The target is a tRNA (guanine-N(1)-)-methyltransferase from Gammaproteobacteria, an enzyme that methylates a guanine in tRNA. The sequence used here is: MLINVISIFPKMFDIIKDYGITKRAIQKHLVKINVLNPRKFTKNKYKNIDDRPYGGGPGMIMTAEPLFLAINQAKSLSSNPVKVFYLSPQGKKLDQSKIMELSHQKHIILLCGRYEGIDERLLISKIIDEEISIGDYVLSGGELPAMVLIDSICRVTPGVLKNSKAIQEDSFYNGLLDYPHYTRPKCFNCIKIPNILLSGNHSEIKRWRLKQSLTKTWLKRPDLLNKLILTKEQESILHECQSKMDKPKI

The starting design is a 91-residue minibinder: GYFIKVKFKSNEDFKKFAYKLRDKSDDYLFFFQLSDNGYLPGNVYKRENGDEIPVYHIFFDKEGIKIYPLNFYDEEEFEKFKKLLKKLKKE

The site takes in a loop and helix spanning target K92 to Q105, a patch around Q168, Y173 and N174, and a stretch from K227 to E235. The binder meets it with a sheet and its first helix. Below, residues numbered up to 91 are the binder's and all higher numbers are the target's. All structures and outcomes come from computation, not from experiment.

Binding of the target after Y19M/R22Y/Y68S is predicted to deteriorate sharply relative to the starting design, which remains the baseline. In that design, Y19 on the first helix rests against target I229, while R22 forms a salt bridge with E235 and a hydrogen bond to the L230 backbone. Y68, on strand 5, lies against H104. The variant cannot be placed reliably on the target, so its contacts are unknown. Tyrosine cannot replace arginine's charge and serine offers little packing surface, but none of the substitutions can be singled out.

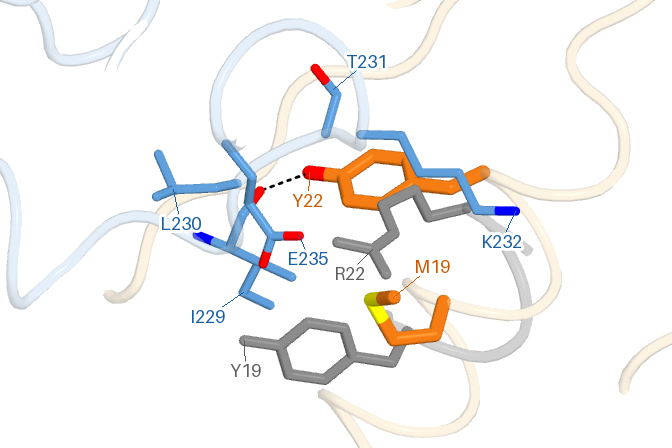
R22Y and Y19M near target I229, L230, T231 and E235, with old side chains in gray, new ones in orange and target residues in blue. These views use one predicted model apiece and draw its polar contacts as dashes; the text goes by what most predictions agree on, which may be fewer bonds.

Owing to E52I/K66I/L70P, the modelled complex weakens greatly. E52 on strand 4 pairs with target K206 in the baseline, an interaction isoleucine cannot make. K66 has no consistent target contact, and loop residue L70 only grazes H104. No dependable pose emerges. The missing charge may be responsible, though proline could also distort the binder's own backbone.

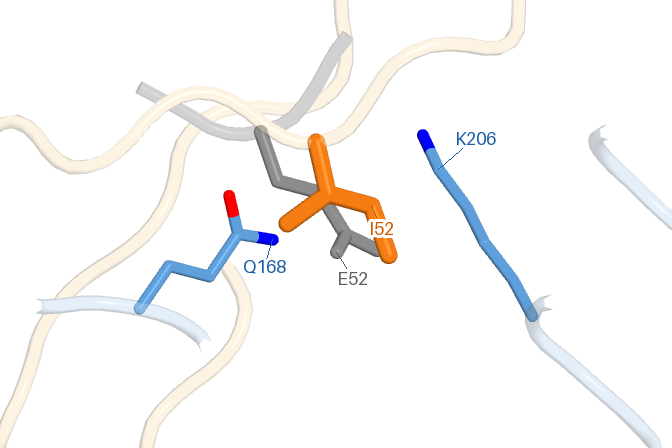
E52I beside target Q168 and K206.

D23E/F59N/Y68F: predicted binding deteriorates versus the baseline. F59 on strand 4 normally covers M100 and E101 of the target helix, with Y68 against H104, whereas D23 hardly reaches K232. The variant's placement is uncertain. Since D23E and Y68F are conservative, my first suspect is F59N, which puts a small polar amide where a ring sat against methionine.

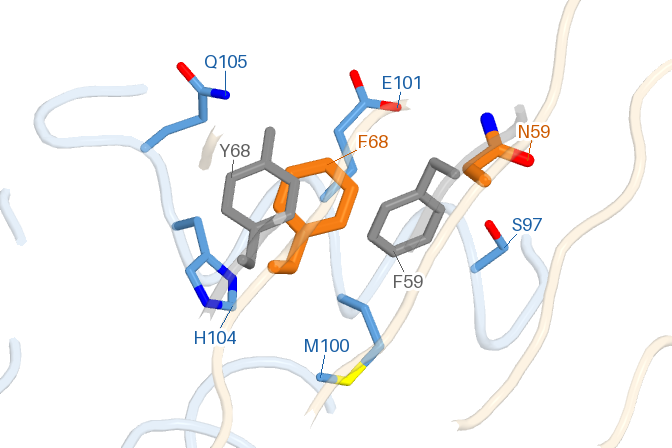
F59N and Y68F with target M100, E101 and H104.

For the N37D/N43L/H57Q variant, binding to the target is expected to fall steeply. In the baseline, N43 on strand 3 hydrogen-bonds to target N174 and the Y173 backbone. H57 on strand 4 sits against M100 and bonds to H104 and Y173, while loop residue N37 just brushes K92 and K98. There is no trustworthy pose to inspect, but leucine's side chain cannot hydrogen-bond and glutamine lacks histidine's ring, so damage to this polar network is plausible.

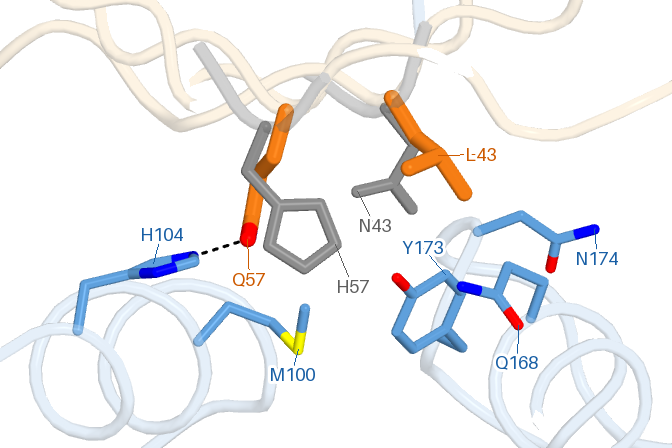
H57Q and N43L with target M100, H104, Y173 and N174.

Binding after D36N/N37Y/P41A is predicted to improve greatly, and this variant becomes the baseline. In the loop after strand 2, N36 trades aspartate's salt bridge with target K227 for a hydrogen bond. It also bonds to the K93 backbone and, through its own backbone, to D95. Y37 replaces a glancing contact with packing against K92, K93, L94, K98 and I132, plus a hydrogen bond to the K92 backbone. A41 touches S97 as proline did, and nearby Y39 gains packing on S97 and bonds to the S97 and K98 backbones.

Tyrosine is a reasonable fit for a lysine-rich patch, because its ring can lie along the hydrocarbon part of those side chains while its hydroxyl finds a polar partner. Removing the proline may also relax strand 3, so the credit belongs to the set.

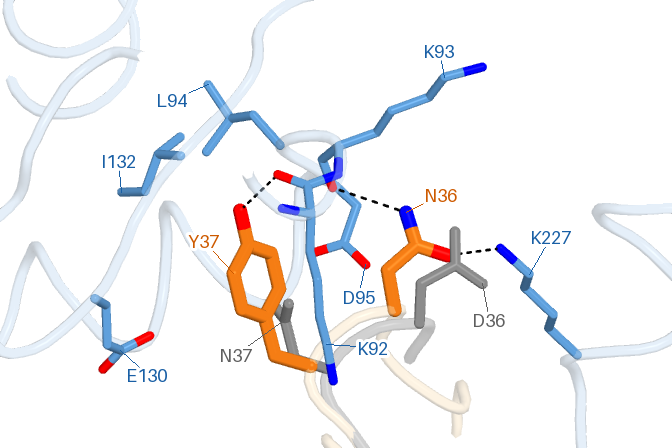
N37Y and D36N among target K92, K93, L94, D95, I132 and K227.

With R22Q/S35N/E52Y, the computed complex weakens. Q22 bonds to the target I229 backbone but gives up arginine's contacts with L230, T231 and E235. Y52 finds no lasting partner in place of K206. On strand 2, N35 bonds to S97 where the baseline's serine bonds to D95. Elsewhere, L29 leaves T231 and Y39 leaves S97. Losing the salt bridges is a likely cost.

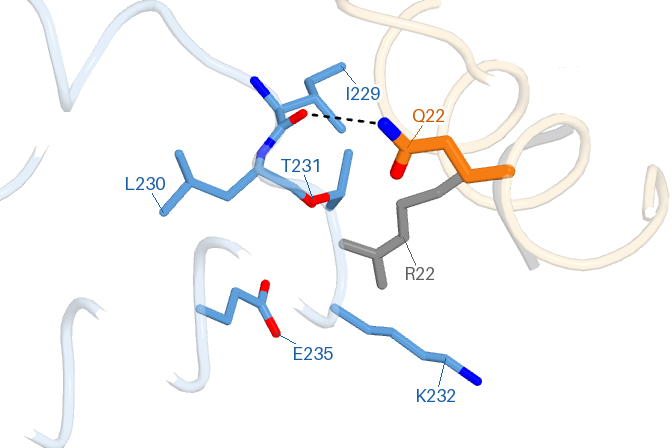
R22Q beside target I229, L230, T231 and E235.

K15R/F32Y/Y68T: modelled binding drops far below the baseline. K15 and F32 both lean on target I229 in the baseline, and the F32 backbone pairs with that of I229. The variant has no well-defined bound position. An added hydroxyl or a bulkier charged group might disturb this close pairing, while threonine removes the ring that faces H104.

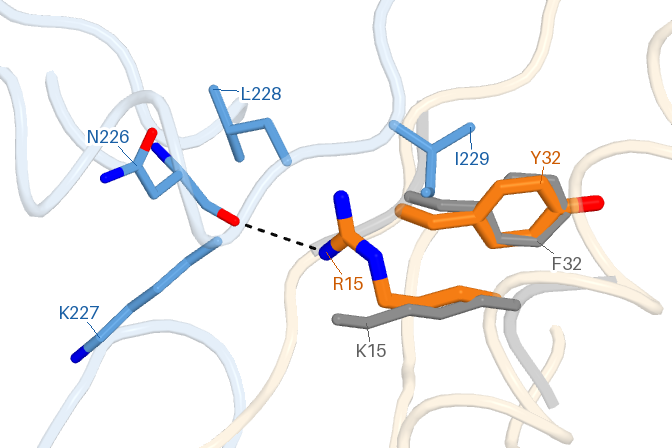
F32Y and K15R near target K227, L228 and I229.

For the Y19T/Y37I/F59K variant, predicted binding deteriorates severely. Each substitution removes an aromatic ring from the interface: Y19 from target I229, Y37 from the K92 patch and F59 from M100 and E101. No reliable pose results. Lysine at 59 could in principle pair with E101, but any such benefit is apparently too small to offset the other changes.

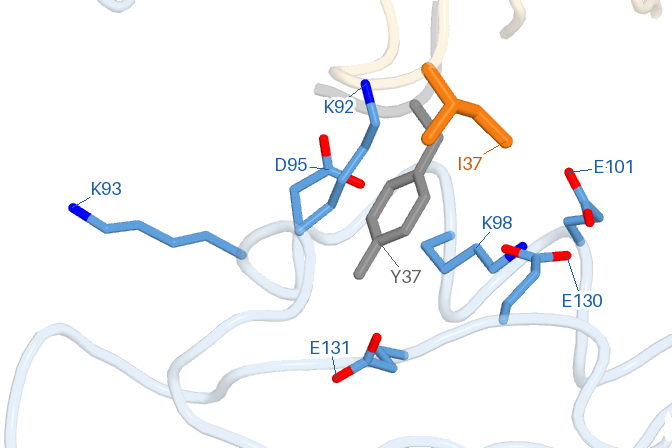
Y37I with target K92, K93, D95 and K98.

Binding after F31Y/Y39F/N71D is predicted to improve, so these substitutions join the baseline. Y31 on strand 2 lies against target N174, T231 and Q234, just as phenylalanine did. F39 on strand 3 keeps its packing with S97, K98 and E101 but loses tyrosine's hydrogen bonds. Loop position 71 still only skims P158, and L29 loses its contact with T231. These contacts do not explain the gain, although they suggest the hydroxyl at 39 is dispensable.

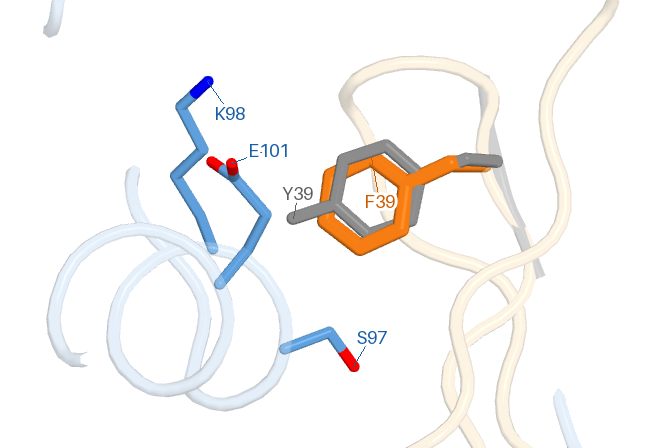
Y39F against target S97, K98 and E101.

Owing to F30I/L34E/S35Y, the complex is expected to weaken markedly. These positions all lie on strand 2. F30 is marginal to the interface, but L34 packs against target K227 and pairs with its backbone, and S35 bonds to D95. The variant cannot be positioned with confidence. Glutamate beside a lysine looks attractive on paper, yet it sacrifices leucine's nonpolar surface, and tyrosine may be too large for the serine's space.

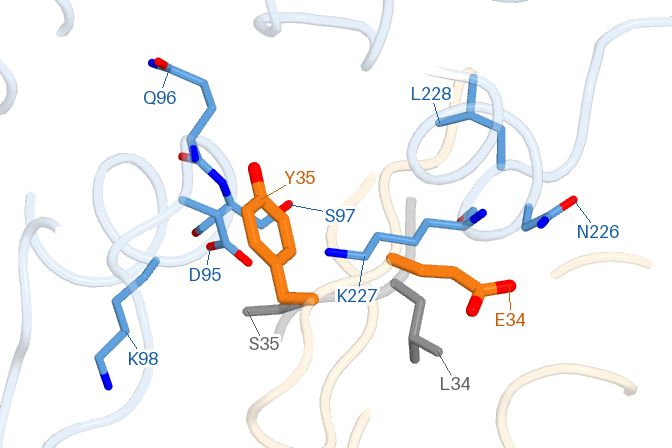
S35Y and L34E, laid onto the earlier design's pose, near target D95, S97 and K227.

N36G/Y37Q/D71E: computed binding deteriorates heavily versus the baseline. G36 keeps the backbone hydrogen bond to target D95 but loses those to K93 and K227. Q37 still touches K92 and K98 and bonds to the K93 backbone, but it no longer reaches L94 or I132. E71 makes no persistent contact. Because position 71 was already peripheral, the reduced grip of residues 36 and 37 is the likelier cause.

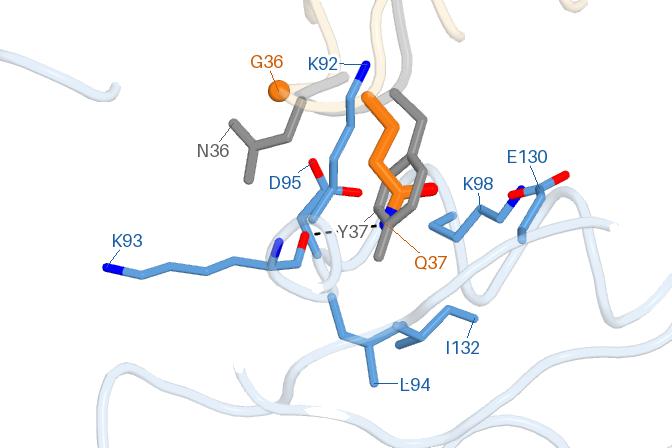
Y37Q and N36G among target K92, K93, L94, D95, K98 and I132.

For the R22Q/S35H/Y68T variant, binding is predicted to be much weaker. Q22 again loses the salt bridge to target E235, contacting T231 and the I229 backbone instead. H35 rests on D95 and S97 without serine's hydrogen bond, while T68 still touches H104. A18 gains contact with I229, but Q33 loses its bond to the F172 backbone, Y37 leaves I132 and F39 leaves S97. Such scattered losses suggest that the sheet shifts, perhaps to accommodate the histidine.

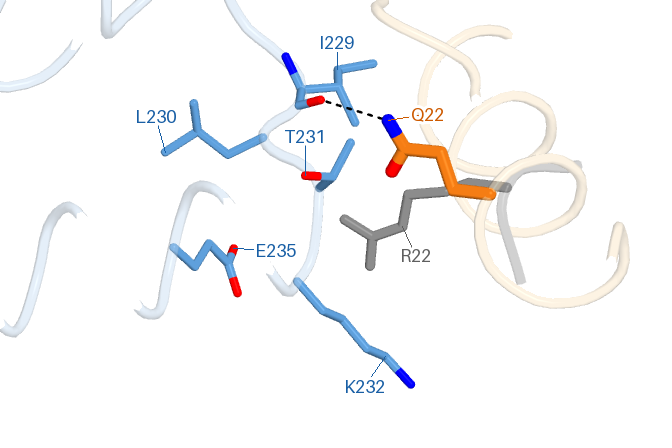
R22Q with target I229, L230, T231, K232 and E235.

Binding of the target after Y31L/A41L/H57R deteriorates in the model. L31 retains target N174 but loses T231 and Q234, while L41 adds M100 to its S97 contact. R57 keeps H104 and bonds to S103 and the V156 backbone, giving up M100 and Y173. L29 regains T231, but Q33 and N43 lose their bonds to the F172 and Y173 backbones, respectively. The new contacts seem not to repay the loosening around Y173.

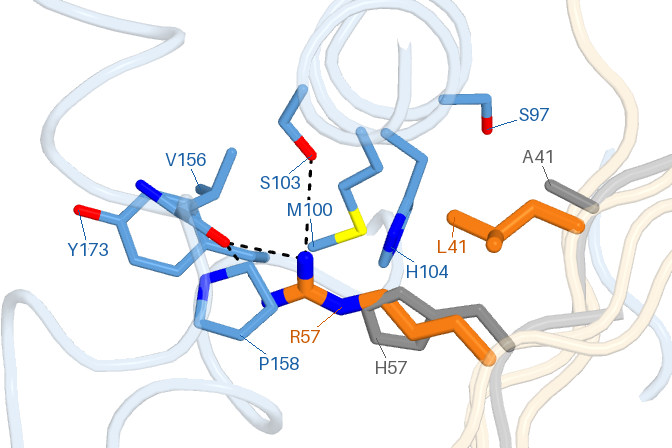
H57R and A41L with target S97, M100, S103, H104, V156 and Y173.

With Y19F/Y31Q/F39W, the predicted complex weakens. F19 meets target I229 as tyrosine did. Q31 adds a bond to the N174 backbone but loses T231 and Q234, and W39 keeps K98 and E101 but loses S97. R22 and D23 gain contacts with T231 and K232, whereas Q33, Y37 and F59 lose theirs with F172, I132 and H104. Either the missing ring at 31 or the larger one at 39 could be reseating the binder.

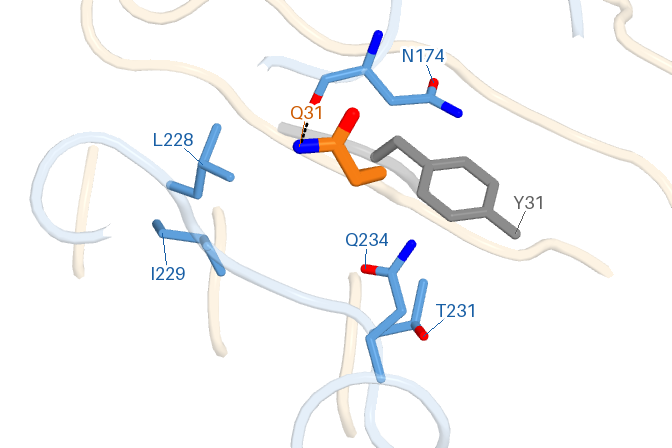
Y31Q beside target N174, T231 and Q234.

The best design overall combines D36N/N37Y/P41A with F31Y/Y39F/N71D. It has a confidently modelled interface and is predicted to bind far better than the start. Its sequence is: GYFIKVKFKSNEDFKKFAYKLRDKSDDYLFYFQLSNYGFLAGNVYKRENGDEIPVYHIFFDKEGIKIYPLDFYDEEEFEKFKKLLKKLKKE

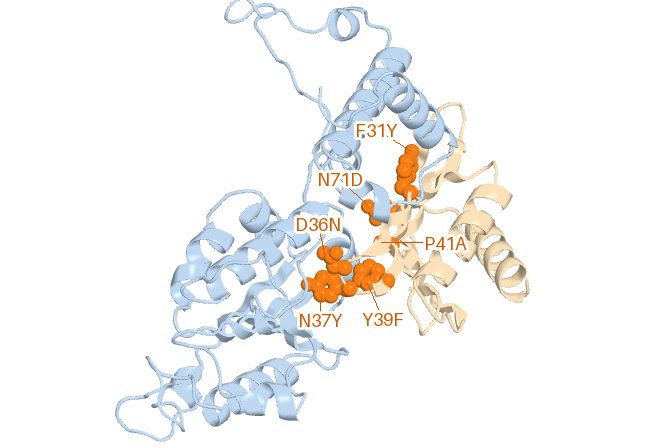
The whole final complex, with the target in pale blue, the binder in pale orange and side chains that differ from the start as orange spheres.

For this target, the predictions favor a strand that pairs with the I229 and K227 backbones through binder F32 and L34, followed by a small hydrogen-bonding S35, an amide at 36 and a tyrosine at 37 reaching across the lysine-rich loop to L94 and I132. They favor rings at 19 against I229, at 31 against N174, T231 and Q234, and at 39, 59 and 68 along the target helix, with a small alanine at 41. Polar Q33, N43 and H57 hold the region around Y173, while a positive residue at 22 and a negative one at 52 match E235 and K206.

The predictions disfavor variants that remove those charges, strip the rings, rework the polar contacts around Y173, or put larger side chains at 35 and 41 or tryptophan at 39. Since every substitution was tested alongside others, each of these preferences is an inference from combinations.